# Reading a Toxin's Surface Through an Antibody, One Mutation at a Time

Our target was a type II toxin-antitoxin system toxin of the PemK/MazF family, from *Pedobacter*. Our binder was an antibody Fv, made of a heavy and a light variable domain.

Target: MPAYKRGDVLLVYFPFSDDPNQSKLRPAVLLEDSIDDHIVVKCTKTDVSKYGPCIKVNKGSSEYEDMGLWEPTYISITETAELKKHDIHSYLGECPESLIDKIDELCEKHKKGN

Starting design: VH: EVQLVESGGGLIQPGGSLRLSCAASGLTSGRYLMSWVRQAPGKGLEWVSVIDSFDETYYADSVKGRFTISRDNSKNTLYLQMNSLRAEDTAVYYCARPTYPGLSWGQGTLVTVSS VL: DIQMTQSPSSLSASVGDRVTITCQASQDIYDNLNWYQQKPGKAPKLLIYDIDDLDTGVPSRFSGSGSGTDFTFTISSLQPEDIATYYCQQYDDIRWTFGQGTRLEIK

Predicted complex (target, then binder):
Amino acid sequence: MPAYKRGDVLLVYFPFSDDPNQSKLRPAVLLEDSIDDHIVVKCTKTDVSKYGPCIKVNKGSSEYEDMGLWEPTYISITETAELKKHDIHSYLGECPESLIDKIDELCEKHKKGN
Amino acid sequence: EVQLVESGGGLIQPGGSLRLSCAASGLTSGRYLMSWVRQAPGKGLEWVSVIDSFDETYYADSVKGRFTISRDNSKNTLYLQMNSLRAEDTAVYYCARPTYPGLSWGQGTLVTVSS
Amino acid sequence: DIQMTQSPSSLSASVGDRVTITCQASQDIYDNLNWYQQKPGKAPKLLIYDIDDLDTGVPSRFSGSGSGTDFTFTISSLQPEDIATYYCQQYDDIRWTFGQGTRLEIK
């Protein structure tokens, strides 16, 4: 059975930060894929730029069409989760490597600035 | 821009076979979930089949054993092979790509099963 | 498959009326329920996702509520342009099944 890979856009059971025993289906980008752990960042339709660093993906870009999400899409790099395989519901699409590189750059900047 | 275009519909007699195609332009990966949804004239939407990113296939009970979903990733094309057709299979067949939160739809292709 | 039972199958109402449509799932689907509007000759259009979140550009007269297995779609004040068929749809399973639809007419 083929594994998920880095840059996949997945529909996942994303745990609530204030109640990790509960979760809700949310789109997320897979950043790390190991045997037992999957590190994801949350995607949202809502403009969350006032709450933290995010990347907006606009209509008409190749990134938008391949991700299987709304327009526009915000990738919130501070909303992360560590998931097991059973927390992954389905595959929606994928990010191109250029978008993954932007995510990595923003994550590094955020770690250094905070 | 992603476009889904169905083709292959037409008039067929009961017991016949027909193969529908869905060309998916603007998608760069063959790993997308793809689905067929149908709508009989004056009736509701009925999920028919889905193929997942691992090429696992699932069918509605009403078509199981008669219909086969498949795809050709080199052509970025989804197929629905329909065998042993019945009058109740008469519908507009939509190709759909499951996205979040909803479906991305094609325009549909009409299949009429009538003597 | 998860069966979605929608009620009523058809409905006539006057402009300005409050319209209510219900949907029942055969098993707990949590909040993984969408509502679509379909006008004749067109593909379905998403109105509400995740029970009560309006899609971009959808008027505020549309709303949704419920949880688990029982869900409600409401138009607070019916407008002439709301003539359509309405469908609930679950996505708790990758077999994205629909209710049978509710045909809404204006008196």

Prefixes H: and L: mark the binder's heavy and light chains; residues without a prefix belong to the target. Numbering is sequential along each chain. Every structure and every binding outcome here came from computation, not from an experiment.

The site was mixed. Strands supplied L11, Y13, K24, L25, P27 and the run H89 to E94. Helices added E65, D66, M67 and K85, and loops added P2 to Y4, K45, K59 and G68 to E71. So there were greasy patches, an exposed tryptophan (W70), and charges of both signs. In the starting model, H:Y100 sat among L11, P27 and W70, L:Y91 covered L11 and L25, and H:R31 paired with D8.

Each design altered the running best, and replaced it only if it was predicted to bind better.

## H:Y32D

For binding to the target, H:Y32D was predicted to be strongly detrimental. H:Y32, in CDR-H1, had made only light contact with the target's Y91, L92 and G93. With aspartate, the model settled on no trustworthy placement, so there were no new contacts to read. Probably a small, charged side chain was a poor stand-in for a broad aromatic one. The starting design remained the running best.

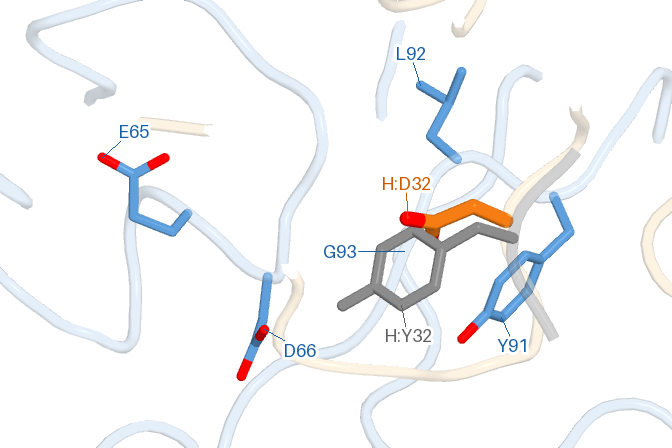
Close-up of H:Y32D laid onto the earlier design's pose, with the old side chain gray, the new one orange, and the target's E65, D66, Y91, L92 and G93 blue. Only one of the repeated predictions is pictured each time, with dashes for its possible hydrogen bonds; only those that persist from model to model count as bonds in the text.

## L:N32K

For this binder, L:N32K was predicted to hinder binding severely. L:N32, in CDR-L1, had packed against the target's L25. The lysine variant gave no reliable pose. A likely reason is that a full charge was placed beside a greasy leucine. The running best was unchanged.

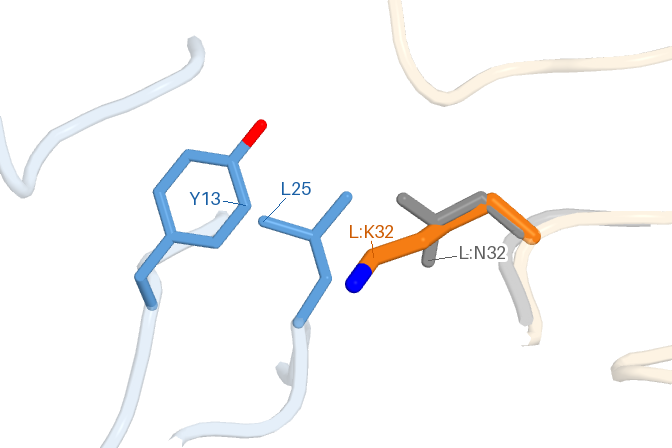
Close-up of L:N32K with the target's Y13 and L25.

## L:Y49D

The interface with the target after L:Y49D was predicted to be less stable. L:Y49, a framework residue, had stacked its bulk against W70. Aspartate gave that up for a salt bridge with K45, but it also came near E71, another negative charge. Elsewhere, L:D50 gained a salt bridge with K24, H:F54 moved its packing from M1 to A3, and L:Y91 lost L11. Perhaps the new ion pairs did not repay the lost aromatic contact. We kept the running best.

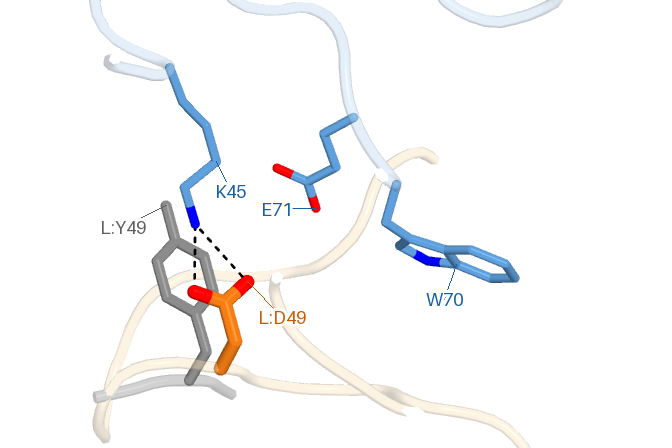
Close-up of L:Y49D with the target's K45, W70 and E71.

## H:Y100E

According to the prediction, the H:Y100E variant bound the target far worse than the running best. H:Y100, in CDR-H3, had packed on L11, P27 and W70, and its backbone had hydrogen-bonded with the backbone of G68. With glutamate, no dependable pose emerged. A negative charge was presumably ill suited to a pocket lined by leucine, proline and tryptophan. The running best stood.

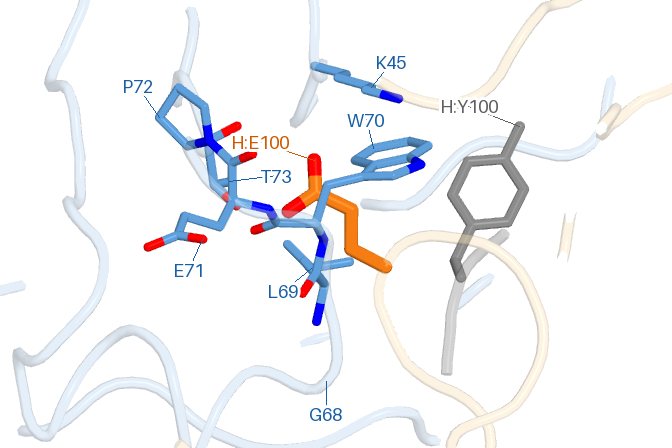
Close-up of H:Y100E laid onto the earlier design's pose, with the target's K45, G68, L69, W70, E71, P72 and T73.

## L:N32D

For binding to the target, L:N32D was predicted to be detrimental. We were back beside L25, now with a negative charge close to asparagine's size. The packing on L25 thinned to a light touch, and H:F54 lost M1. New hydrogen bonds from H:T28 to E94 and L:T56 to K59 did not rescue the design. With lysine also disfavored here, charge of either sign seemed unwelcome next to this leucine. The running best stayed.

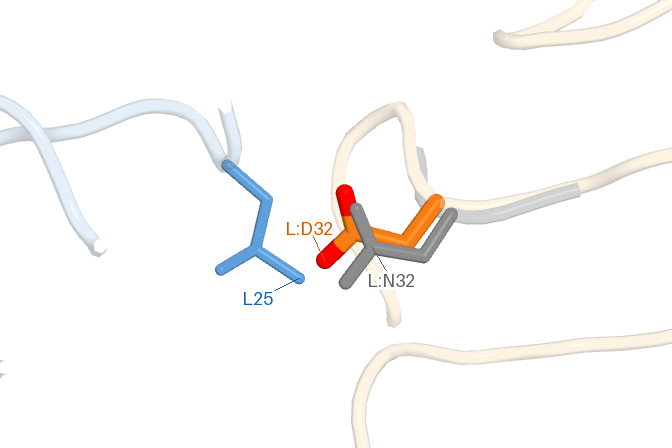
Close-up of L:N32D with the target's L25.

## H:R97N

For this binder, H:R97N was predicted to hinder binding. H:R97, in CDR-H3, had used its long side chain to hydrogen-bond to the backbone of L92. Asparagine found no lasting partner on the target. Neighbors slipped too: H:T99 lost its packing on G68, H:Y100 its backbone hydrogen bond there, and L:Y91 its contact with L11. The shorter side chain probably could not reach as arginine had. The running best was retained.

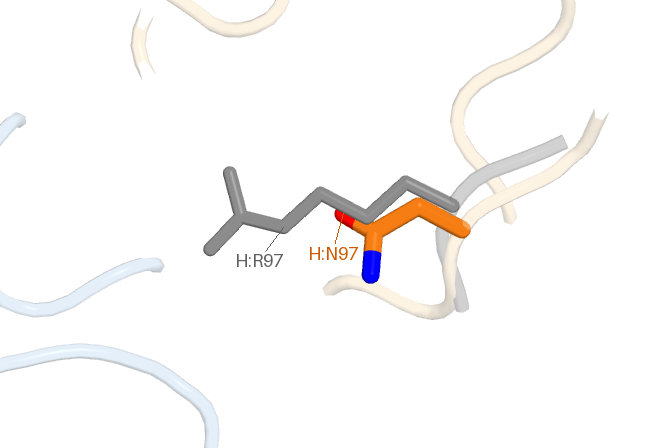
Close-up of H:R97N, with the old binder laid onto the new pose and no target residue close enough to be drawn.

## L:T56V

The interface with the target after L:T56V was predicted to be about as stable as before. L:T56, in CDR-L2, had no steady contact with the target. Valine packed on K59, and L:Y49 gained a hydrogen bond to E71, while H:T99 lost its packing on G68. These small gains and losses may have roughly cancelled. The mutation was not carried forward.

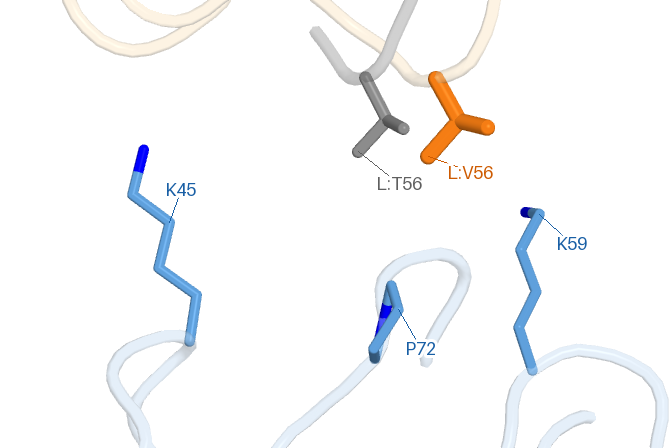
Close-up of L:T56V with the target's K45, K59 and P72.

## H:Y32L

According to the prediction, the H:Y32L variant bound the target worse than the running best. This was the CDR-H1 position where we had tried aspartate. Leucine kept only a faint contact with Y91, losing those with L92 and G93, although H:S29 gained a hydrogen bond to Y91. Leucine is greasy but smaller than tyrosine and has no ring, which may be why it fell short. We left the running best alone.

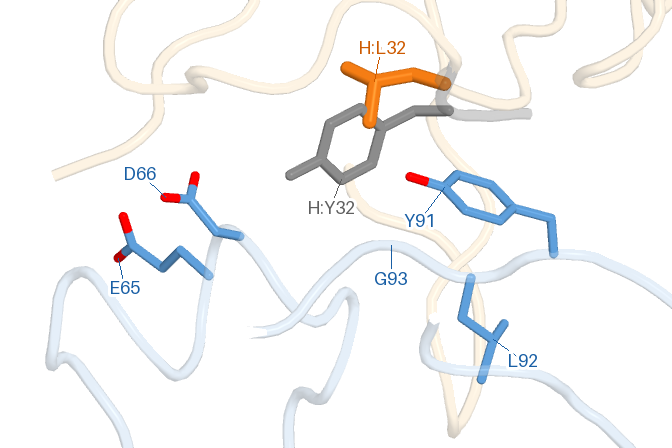
Close-up of H:Y32L with the target's E65, D66, Y91, L92 and G93.

## L:L54F

For binding to the target, L:L54F was predicted to be neutral. L:L54, in CDR-L2, had only brushed K45. The phenylalanine residue hydrogen-bonded to K45, but through its own backbone, so the ring itself earned no clear contact. H:E1 also gained a backbone hydrogen bond to E65, and H:F54 lost M1. The running best did not change.

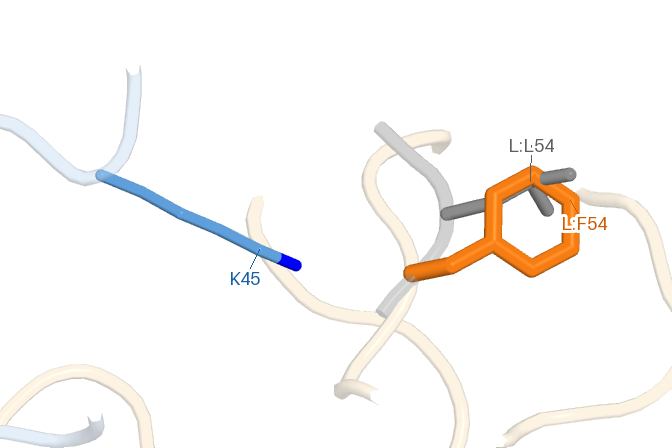
Close-up of L:L54F with the target's K45.

## H:R31S

For this binder, H:R31S was predicted to hinder binding severely. H:R31, in CDR-H1, had formed a salt bridge with D8 and packed on Y91, despite sitting near the like-charged K5. With serine, no credible pose was found. Serine is short and uncharged, so it could not replace the ion pair, a plausible cause of the loss. The arginine stayed in the running best.

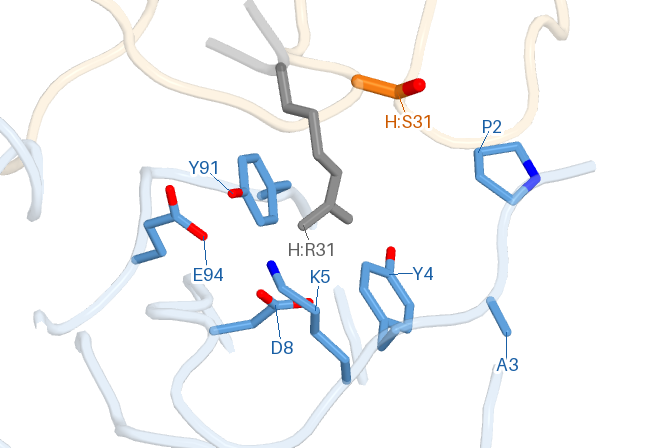
Close-up of H:R31S with the target's P2, A3, Y4, K5, D8, Y91 and E94.

## H:R97T

The interface with the target after H:R97T was predicted to be much less stable. Here was a second replacement for the arginine that had bonded to the backbone of L92. Threonine left the model without a pose worth trusting. As with asparagine, the side chain was shorter and uncharged, and the arginine's reach was probably missed. The running best held.

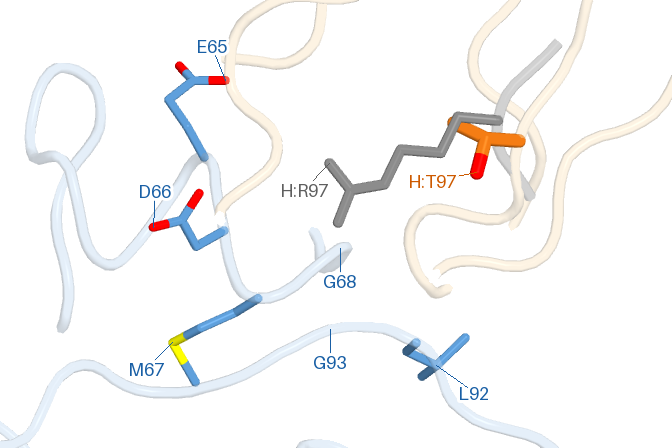
Close-up of H:R97T laid onto the earlier design's pose, with the target's E65, D66, M67, G68, L92 and G93.

## H:L33T

According to the prediction, the H:L33T variant bound the target better than the running best. H:L33, in CDR-H1, had packed on S90. Threonine instead used its side chain to hydrogen-bond to the backbone of Y91. H:E1 gained a backbone hydrogen bond to E65, and H:F54 exchanged M1 for A3. A polar side chain plausibly suited this exposed strand backbone better than a greasy one. H:L33T became part of the running best.

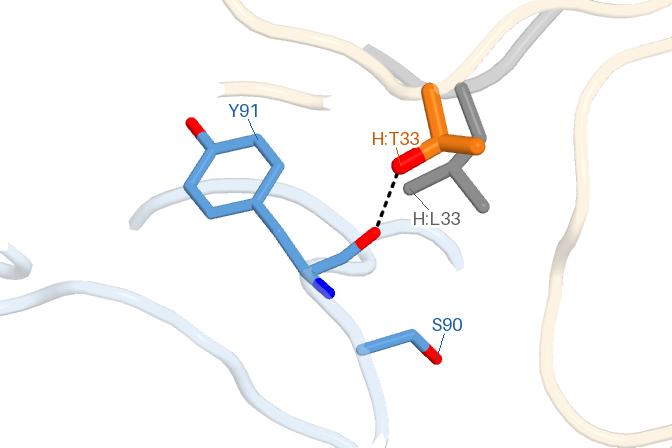
Close-up of H:L33T with the target's S90 and Y91.

## H:S53A

For binding to the target, H:S53A was predicted to be detrimental. H:S53, in CDR-H2, packed on Y91, and so did the alanine. H:R31 even gained a hydrogen bond to the backbone of A3, while H:V2 lost a backbone hydrogen bond to E65. Serine's hydroxyl may have mattered, but the contacts do not really explain the result. The running best kept its serine.

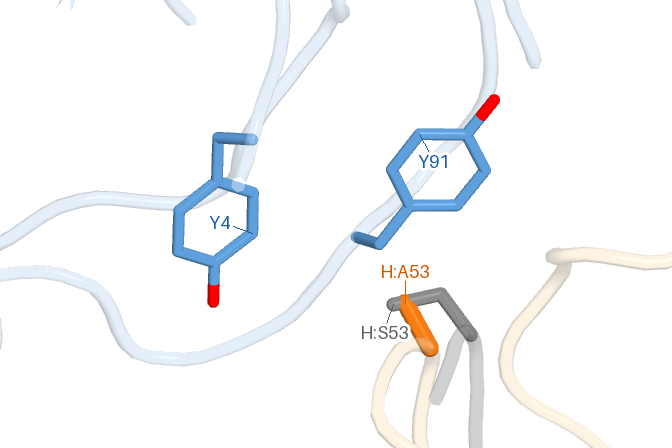
Close-up of H:S53A with the target's Y4 and Y91.

## L:W96V

For this binder, L:W96V was predicted to help binding. Yet neither the tryptophan nor the valine, in CDR-L3, had any steady contact with the target. The visible change was elsewhere: L:D53 gained a salt bridge with K45. Any benefit was presumably indirect, and the contacts do not show how it arose. L:W96V joined H:L33T in the running best.

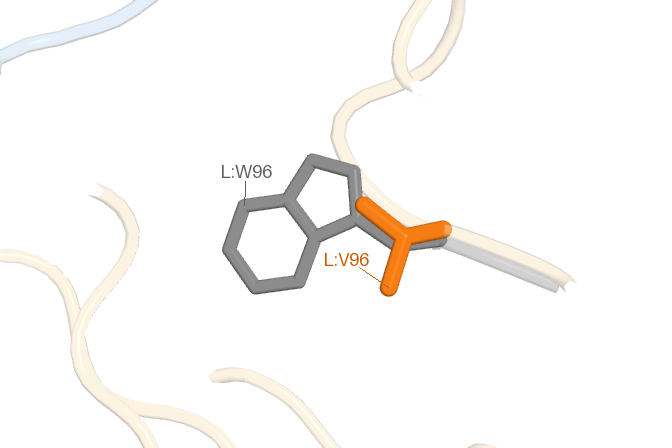
Close-up of L:W96V, with no target residue close enough to be drawn.

## H:P98M

The interface with the target after H:P98M was predicted to be more stable. H:P98, in CDR-H3, had only grazed L92; methionine packed against it. Around it, H:Y32 packed on Y91, H:T33 on S90, and the backbone of L:D92 hydrogen-bonded to Y13. A longer, flexible, greasy side chain was a sensible match for a leucine. H:P98M was added to the running best.

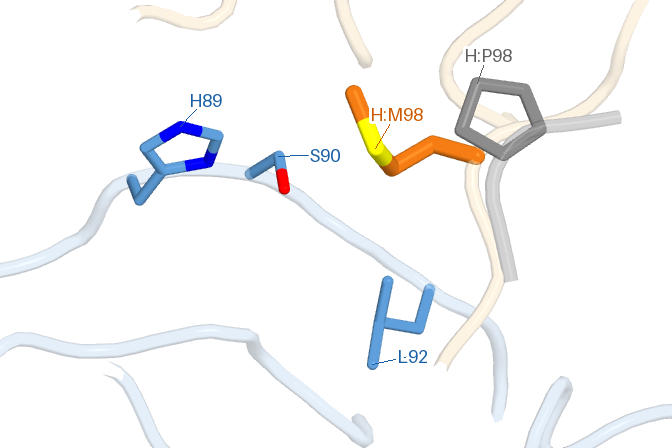
Close-up of H:P98M with the target's H89, S90 and L92.

## L:D55E

According to the prediction, the L:D55E variant bound the target no differently from the running best. L:D55, in CDR-L2, had no steady contact. Glutamate came near the like-charged E71, while L:Y49 gained a hydrogen bond to K45. The mild repulsion and the new bond may have offset each other. The mutation was not adopted.

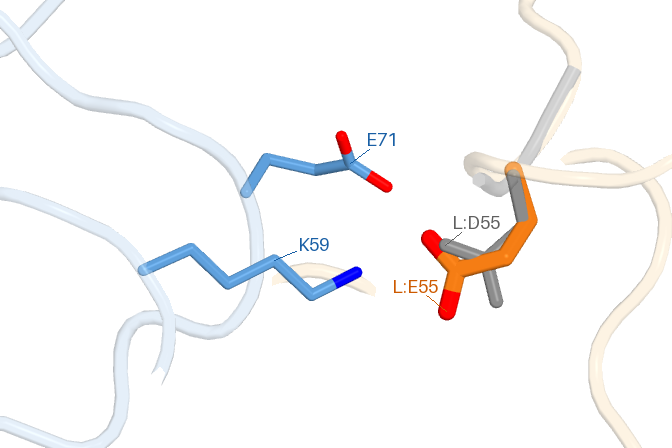
Close-up of L:D55E with the target's K59 and E71.

## H:F54D

For binding to the target, H:F54D was predicted to be neutral. H:F54, in CDR-H2, packed on P2, A3 and Y4. Aspartate gave up that greasy contact for a salt bridge with K85, and H:T33 gained a backbone-to-backbone hydrogen bond with Y91. One kind of contact seems to have paid for the other. The phenylalanine stayed.

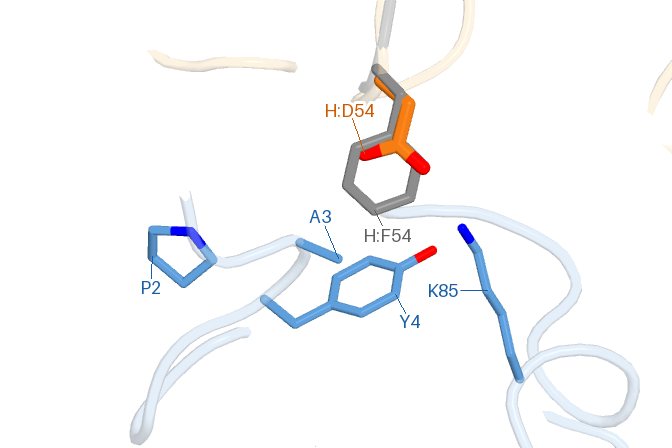
Close-up of H:F54D with the target's P2, A3, Y4 and K85.

## Where the design ended up

The overall best carried H:L33T, L:W96V and H:P98M, and was predicted to bind far better than the starting design, with a confidently modelled interface.

Best design: VH: EVQLVESGGGLIQPGGSLRLSCAASGLTSGRYTMSWVRQAPGKGLEWVSVIDSFDETYYADSVKGRFTISRDNSKNTLYLQMNSLRAEDTAVYYCARMTYPGLSWGQGTLVTVSS VL: DIQMTQSPSSLSASVGDRVTITCQASQDIYDNLNWYQQKPGKAPKLLIYDIDDLDTGVPSRFSGSGSGTDFTFTISSLQPEDIATYYCQQYDDIRVTFGQGTRLEIK

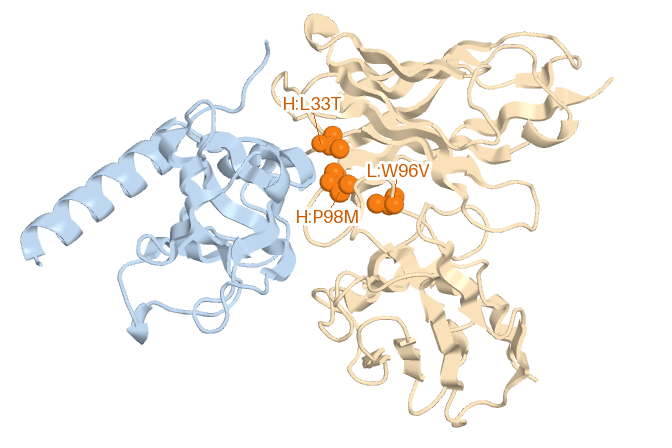
The whole complex, with the target pale blue, the binder pale orange, and the side chains that differ from the start shown as orange spheres.

## What this target wants from a binder

The predictions favor a heavy chain that grips the strand from S90 to G93. At H:32, they favor tyrosine over leucine or aspartate. At H:33, a small polar threonine did better than leucine, and at H:98, a greasy methionine did better than proline. H:97 wants arginine, since both shorter replacements were predicted to lose. H:31 also favors arginine over serine, though its partner shifted from D8 to the backbone of A3 in the best model. H:53 prefers serine to alanine, for reasons the contacts leave open.

Around L11, P27 and W70, the predictions favor tyrosine at H:100 and warn against an acid there. On the light chain, L:49 favors tyrosine over aspartate near W70 and E71, and L:32 favors neutral asparagine beside L25 over either charge. Valine at L:96 was predicted to help without touching the target, so that lesson is the least certain.

The edge is more forgiving. The changes tried at L:54, L:55, L:56 and H:54 made little predicted difference, and H:54 accepted either a greasy contact or a salt bridge. Above all, avoid putting charge against the greasy patches, or shortening the arginines that reach for the target.